# Reading a nanobody interface on ribonuclease VapC

The target is VapC, a bacterial ribonuclease, and the binder is a nanobody of 118 residues. Nothing here has been tested at the bench: all structures and all effects on binding are computed predictions.

Target sequence: MTSRAVFVDTGAWVALRYRRDSRHTTARTLLERLHTDGLGLVTTEWVLAETVTLLKARGAVDHAIALGEAMQSGQLGLFVESTPDRRRKAWQLFRRYRARAVGYVDCTSFAIMEELALRSYFGFDDDFAKAGFVAYG

Starting nanobody: EVQLVESGGGLVQPGGSLRLSCAASDYTDSIFLMGWYRQAPGKGREFVAAIGNLGTTRYADSVKGRFTISRDNSKNTVYLQMNSLRAEDTAVYYCAALVRGYNEYDYWGQGTQVTVSS

Folding the sequences together gives this model.
């Protein structure tokens, strides 16, 4: 995956791995299209933390463990870890969004997407579109 | 099609400064990222700096602390302030813009020469 990728947000991971999620069928269809289009996937350590916490809270701890291991191994695409520079950039965005309901994990995602030149995301959070990113699908 | 026009290159002594500008025109969509690449004779094109719509900046290690990228959103113009210039900074500097969002720069300028020499 040397040229084209899509950022995968928490909502997409949850929809893919939690069959009772109302967006499950939509998420699977989009993932199949991503593969057909030859697009790589990118996600982050912060998205991992948010995703597995939500899955466990929904009673899907075995799915959370399996997904977390697959993410960290790189099996699901590029797994981006935090660094001091990345934390600082995300924190700067978090401060900028103090007056808006934009969470810290979203700020980490926005910073990583700009760092990696990724405009497109796979996810269901309107805050990405409001920040100028483009939904895949 | 997006058009990118660079300016500000020239000849400068080591330790000197230059400021490059790149103005974008003919765009119909917002430009996601703008940045600078450079190419010295006999070498490949290398990344210098980039800035996004949200103001996130990124720099090559070789220029950190010496170069500053900035962006005027109202004019879709990006600037590269180059301080403490060295002979190894000698290159043609290209402006680039990313519109489509698949980490491939879509548009490139014609380039402006920067020469650092005694």
């Amino acid at each position: 995956m040397t040229s084209r990728a899509v950022f995968v947000d928490t909502g997409a991971w949850v929809a893919l791995r939690y069959r009772r999620d109302s967006r499950h069928t939509t998420a699977r269809t989009l993932l199949e299209r991503l593969h057909t289009d030859g697009l790589g996937l990118v996600t982050t350590e912060w998205v991992l933390a948010e995703t597995v916490t939500l899955l466990k809270a929904r009673g899907a701890v075995d799915h959370a463990i399996a997904l977390g291991e697959a993410m960290q191994s790189g099996q699901l695409g590029l797994f981006v870890e935090s660094t001091p520079d990345r934390r600082r950039k995300a924190w700067q965005l978090f401060r900028r969004y103090r007056a808006r309901a934009v969470g810290y994990v979203d700020c980490t995602s926005f910073a990583i997407m700009e760092e990696l030149a990724l405009r497109s995301y796979f996810g269901f959070d309107d805050d990405f579109a409001k920040a100028g990113f483009v939904a895949y699908g | 099609e997006v058009q990118l026009v660079e300016s500000g290159g020239g000849l400068v002594q080591p330790g000197g400064s230059l400021r490059l500008s790149c103005a974008a025109s003919d765009y119909t969509d917002s430009i996601f990222l703008m940045g600078w690449y450079r190419q010295a004779p006999g070498k490949g094109r290398e990344f210098v700096a980039a800035i996004g719509n949200l103001g996130t900046t990124r720099y090559a290690d070789s220029v950190k602390g010496r170069f500053t990228i900035s962006r005027d959103n109202s004019k879709n113009t990006v600037y590269l302030q180059m301080n403490s210039l060295r002979a190894e900074d000698t290159a043609v500097y290209y402006c680039a813009a990313l519109v489509r969002g698949y980490n491939e720069y879509d548009y490139w300028g014609q380039g402006t020469q920067v020469t650092v020499s005694s």

Residues are numbered sequentially along each chain, without an antibody numbering scheme.

The starting design sets all three CDR loops around the target's stretch from Glu114 to Ser120. In CDR1, Phe32 rests against the target's Glu114, Ala117, Leu118, Arg119 and Phe133. CDR2 gathers around helical Glu114, while CDR3 runs along Ala117 to Ser120 and reaches Arg4 and Leu39. Each mutant is built from the current lead, initially this design, and compared with it. All substitutions are in the nanobody.

## The loops around Glu114 and Arg119

How does L33W + G52S + L54D, spanning CDR1 and CDR2, affect the design?

Result: The mutant is less likely to bind, by the model, and has no reliable placement. In the lead, Leu33 touches the target's Ala117, Gly52 grazes Glu114, and Leu54 lies against Phe110, Glu114 and Phe133. Aspartate probably suits that aromatic, partly acidic patch poorly, though either other substitution could contribute.

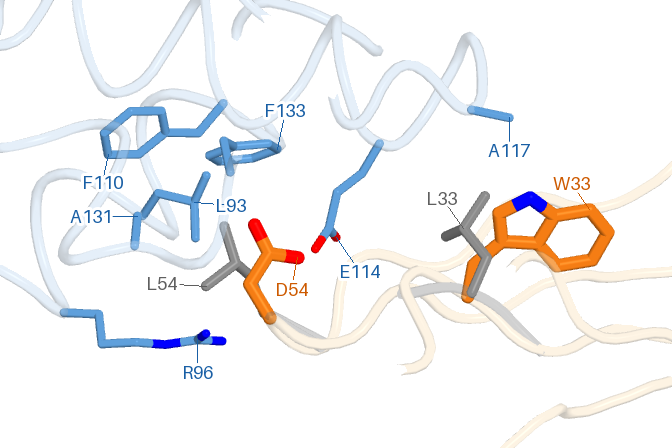
L54D and L33W overlaid on the earlier pose near the target's Phe110, Glu114, Ala117 and Phe133, with old side chains gray, new ones orange and target residues blue. Each close-up shows one of several predicted models, with close polar atoms joined by dashes; the discussion ignores those that don't recur across predictions.

What follows from L33A + N53R + N103A, one substitution in each loop?

Result: The combination is predicted to impair binding, and its pose is uncertain. The lead's Asn103 hydrogen-bonds to the backbones of the target's Arg4 and Ala117 and packs against Ala117 and Leu118. Alanines at 33 and 103 may leave this surface underfilled, while arginine adds bulk where Asn53's backbone bonds to Glu114.

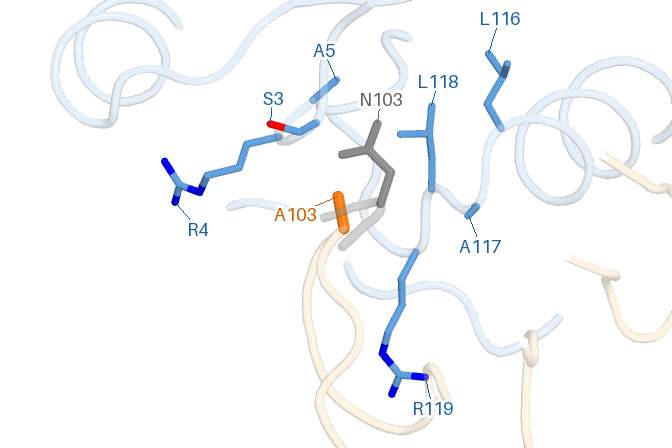
N103A beside the target's Arg4, Ala117 and Leu118.

What does V99P do in CDR3?

Result: The modelled interface deteriorates, with no dependable pose. Val99 uses its backbone to hydrogen-bond to the target's Arg119. Proline lacks an amide hydrogen and restricts backbone angles, so it plausibly disturbs that bond or the loop's shape.

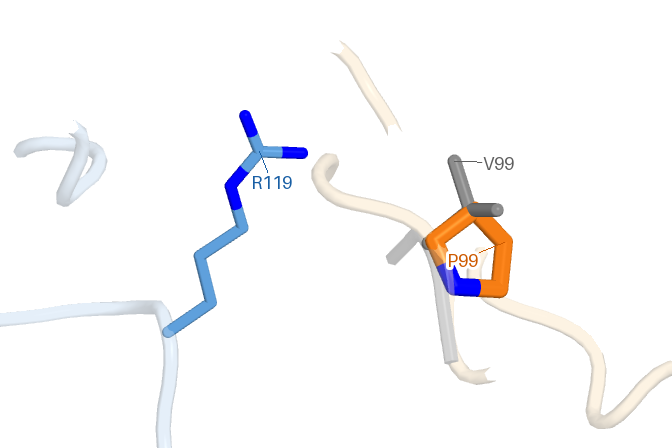
V99P superimposed on the earlier pose, next to the target's Arg119.

## CDR2 on the helices and CDR3 along the strands

How does D29S + T56I, in CDR1 and CDR2, compare?

Result: It is far superior by the score and becomes the current lead. Ile56 gives up threonine's side-chain hydrogen bond to the target's Glu114, keeps the backbone bond, and extends its packing to Lys89, Leu93 and Ala111. The nanobody's Leu98 loses touch with Ala117. Position 29 makes no lasting contact either way, so the wider nonpolar contact at 56 is the likelier explanation, although it is not tested alone.

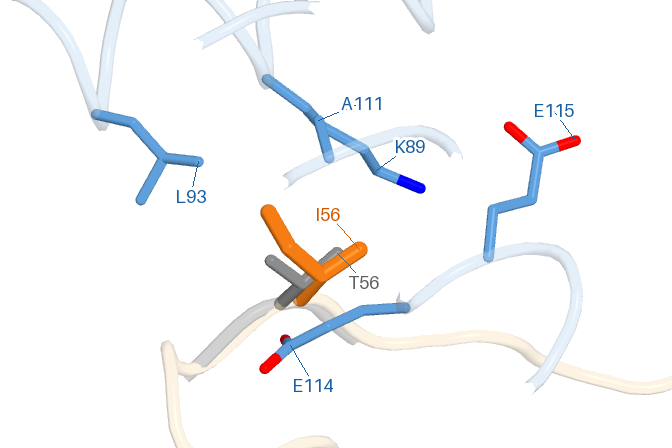
T56I among the target's Lys89, Leu93, Ala111 and Glu114.

What is the effect of S30T + L54E + G55N, in the same loops?

Result: This mutant is much less likely to bind, by the model, which cannot place it convincingly. Ser30 and Gly55 only brush the target, whereas Leu54 nestles against its Leu93, Phe110, Glu114 and Phe133. Glutamate, like aspartate earlier, would bring negative charge to a largely hydrophobic site beside Glu114. That is a plausible cause, though neither acid is tried alone.

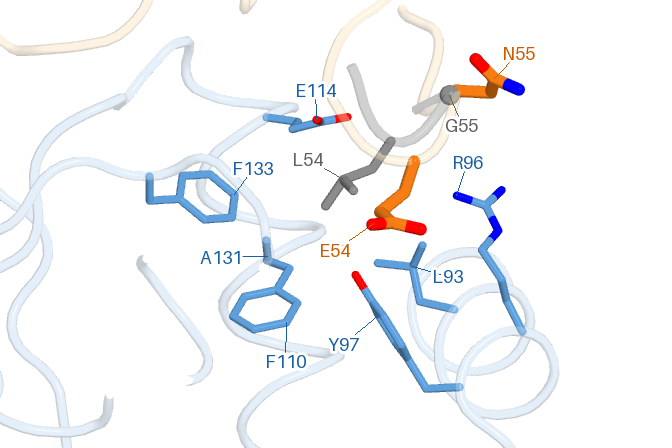
L54E and G55N laid over the earlier pose, near the target's Leu93, Phe110, Glu114 and Phe133.

How does the interface respond to Y102W in CDR3?

Result: The modelled interface improves, and the mutant takes over as the current lead. Tryptophan keeps tyrosine's contacts with the target's Arg4, Val6, Leu39 and Ser120 and adds Ala5. The gain belongs to this single substitution, probably because the larger ring covers more of the surface beside these strands.

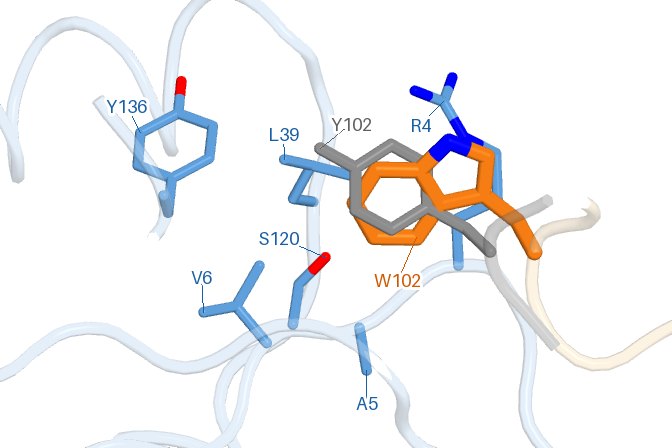
Y102W against the target's Arg4, Ala5, Val6, Leu39 and Ser120.

What happens when I56T + W102Y restores two starting residues?

Result: Binding is predicted to be greatly impaired. Thr56 recovers its side-chain bond to the target's Glu114 but loses Lys89, Leu93 and Ala111, and Tyr102 retains only Arg4 and Leu39. The extra hydrogen bond apparently cannot replace the packing. D29S is still present, so it is not enough to sustain the lead's gains.

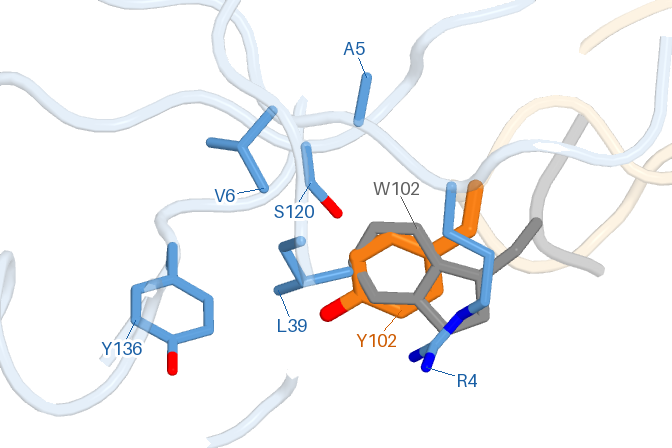
W102Y beside the target's Arg4, Ala5, Val6 and Leu39.

What comes of G55L + G101S, replacing glycines in CDR2 and CDR3?

Result: The mutant is far inferior by the score. Leu55 only skims the target's Arg96 and Glu114, as glycine does. Ser101 loses a faint contact with Arg119, and the nanobody's Trp102 slips off Arg4. These small shifts hardly explain so large a drop; the loops may need backbone shapes that glycine adopts most easily.

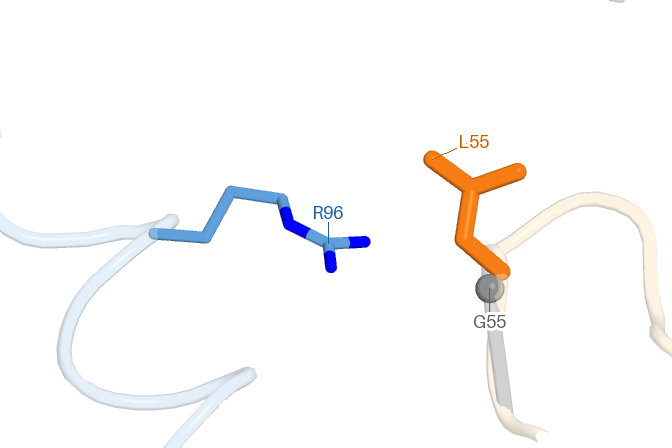
G55L near the target's Arg96.

## The surface around Ala117

How does L33I + N53G + R58K, across CDR1 and CDR2, fare?

Result: The modelled interface deteriorates. Ile33 loses leucine's contact with the target's Ala117, while Gly53 preserves the backbone bond to Glu114. Arg58 packs against Glu115 and hydrogen-bonds to its backbone, but Lys58 scarcely reaches it. Lysine keeps the charge yet lacks arginine's reach and broad guanidinium group, which may matter here.

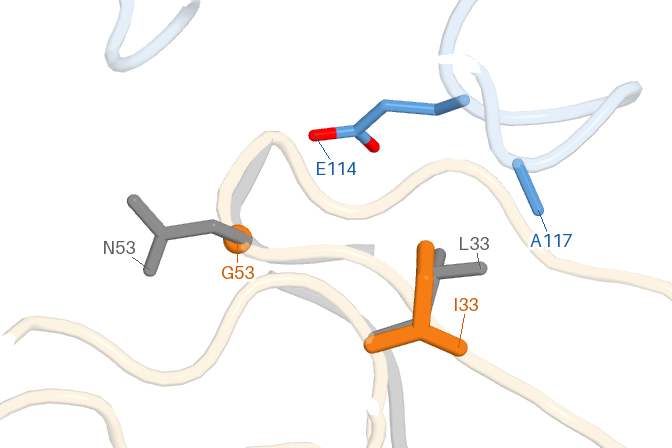
L33I and N53G with the target's Glu114 and Ala117.

What does F32Q + L33Q + T57D do in those two loops?

Result: By the model, this mutant is less likely to bind. Of Phe32's partners on the target, Gln32 keeps only Arg119, adding a hydrogen bond to the backbone of Gly132. Gln33 still touches Ala117 and bonds to Glu114's backbone, and position 57 keeps its backbone bond to Lys89. The new polar contacts seem a poor exchange for the ring's broad packing.

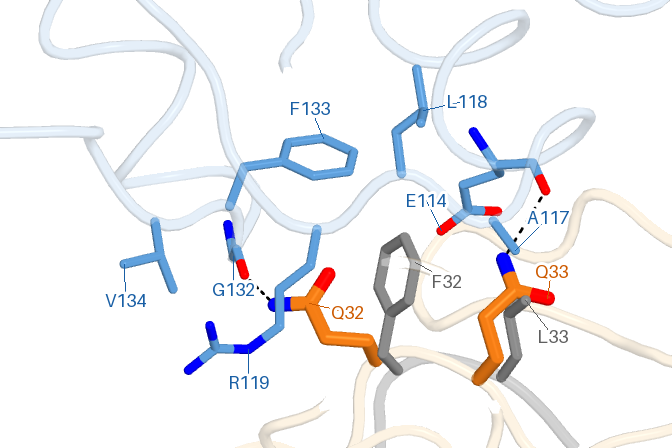
F32Q and L33Q near the target's Glu114, Ala117, Arg119, Gly132 and Phe133.

How does F32D + L33A + G52A change the prediction?

Result: It is predicted to impair binding severely, and no trustworthy pose emerges. Aspartate would replace the Phe32 ring with a small charged group near the target's Glu114, Leu118 and Phe133. Ala33 offers less to Ala117, and Ala52 adds a methyl group close to Glu114. Lost hydrophobic packing is a reasonable suspect, but the three effects cannot be separated.

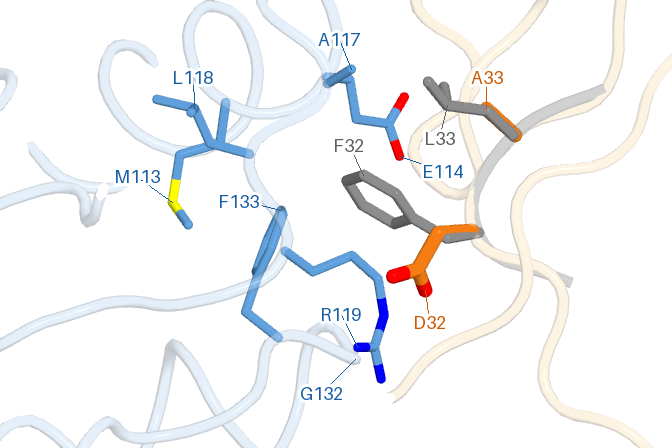
F32D and L33A overlaid on the earlier pose, by the target's Glu114, Ala117, Leu118 and Phe133.

What about L33I + N53G + L98M, which involves all three loops?

Result: The modelled interface improves greatly, making this the current lead. Ile33 holds the target's Ala117, Gly53 keeps its bond to Glu114, and Met98 packs against Ala117 where Leu98 meets Arg119. The nanobody's Trp102 trades Val6 and Leu39 for hydrogen bonds to the backbones of Ala5 and Ala117. The gain comes even though Ile56 loses Leu93 and the nanobody's Arg100 nears the like-charged Arg4.

L33I + N53G fares worse alongside R58K, so the difference lies in having Met98, keeping Arg58, or both. Flexible methionine may help CDR3 settle against the target.

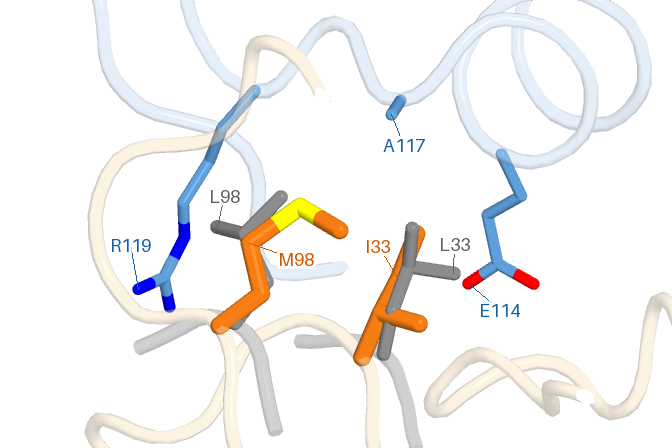
L33I and L98M around the target's Glu114, Ala117 and Arg119.

## Contacts at Arg4, Glu114 and Phe133

How does G52H + E104W, in CDR2 and CDR3, compare?

Result: The mutant is far less likely to bind, by the model, and its position on the target is unresolved. The lead's Glu104 forms a salt bridge with the target's Arg4, which tryptophan cannot make. Histidine may also crowd the spot where Gly52 grazes Glu114.

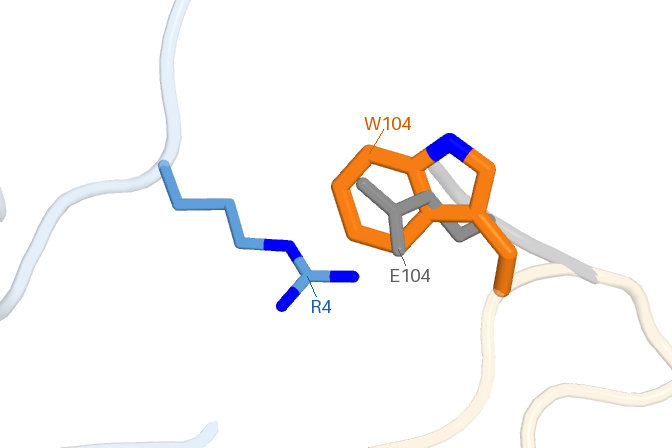
E104W superimposed on the earlier pose, beside the target's Arg4.

What is the outcome of G53R + I56T + W102Y, in the same loops?

Result: By the score, it is far inferior. Arg53 gains a bond to the backbone of the target's Ala131 but sits near positively charged Arg119. Thr56 gives up Lys89 and Ala111, Tyr102 loses tryptophan's bonds to Ala5 and Ala117, and the nanobody's Glu104 loses its salt bridge. The two reversions already fare badly without Arg53, so charge repulsion need not be the cause.

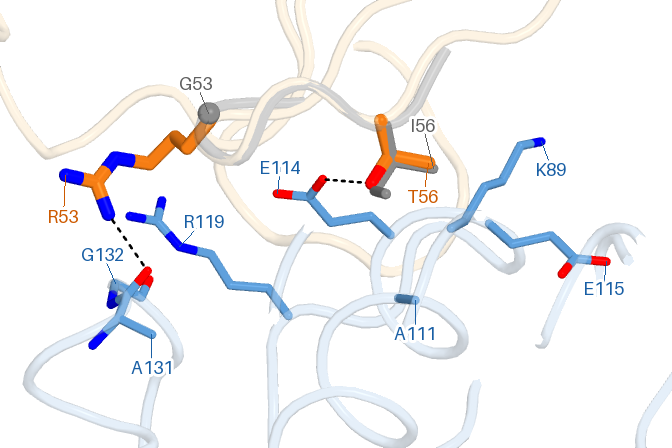
I56T and G53R among the target's Lys89, Ala111, Glu114, Arg119 and Ala131.

What does F32L + I56F do, with both positions staying hydrophobic?

Result: The pair is predicted to impair binding sharply and yields no credible pose. Leucine may underfill Phe32's site between the target's Glu114, Leu118 and Phe133, while phenylalanine may be too bulky for Ile56's place by Lys89 and Ala111. Either way, shape appears to matter as well as hydrophobicity.

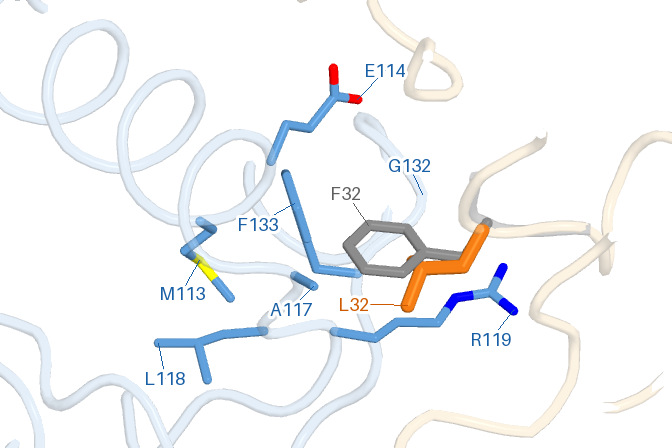
F32L laid over the earlier pose, near the target's Glu114, Leu118, Arg119 and Phe133.

## What VapC asks of a binder

The best design overall carries D29S + L33I + N53G + T56I + L98M + Y102W. It is far superior to the start by the score, and its interface is predicted with confidence.

Final nanobody: EVQLVESGGGLVQPGGSLRLSCAASDYTSSIFIMGWYRQAPGKGREFVAAIGGLGITRYADSVKGRFTISRDNSKNTVYLQMNSLRAEDTAVYYCAAMVRGWNEYDYWGQGTQVTVSS

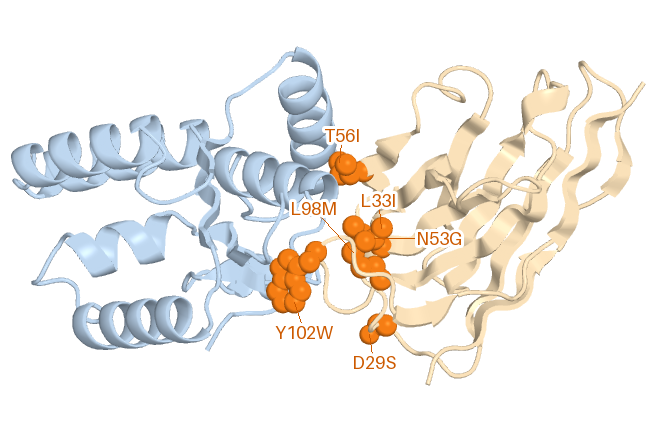
The whole final complex, with the target pale blue, the nanobody pale orange and side chains that differ from the start as orange spheres.

The predictions favor well-fitted hydrophobic side chains around the target's Glu114 and Ala117: aromatic Phe32 and aliphatic Leu54 reaching Phe133, branched Ile56 by Lys89 and Ala111, and Ile33 and Met98 on Ala117. They favor the large ring of Trp102 beside Arg4 and Ala5, the only gain shown by a lone substitution. The polar framework consists of backbone bonds from nanobody positions 53, 54 and 56 to Glu114 and from 30 and 99 to Arg119. Arg58 rests on the target's Glu115, and acidic Glu104 pairs with its Arg4.

The predictions argue against proline at 99. More tentatively, since these substitutions come in groups, they disfavor acids at 32 or 54, losing the ring at 32, replacing the glycines at 52, 55 or 101, and trading nonpolar packing for an extra hydrogen bond.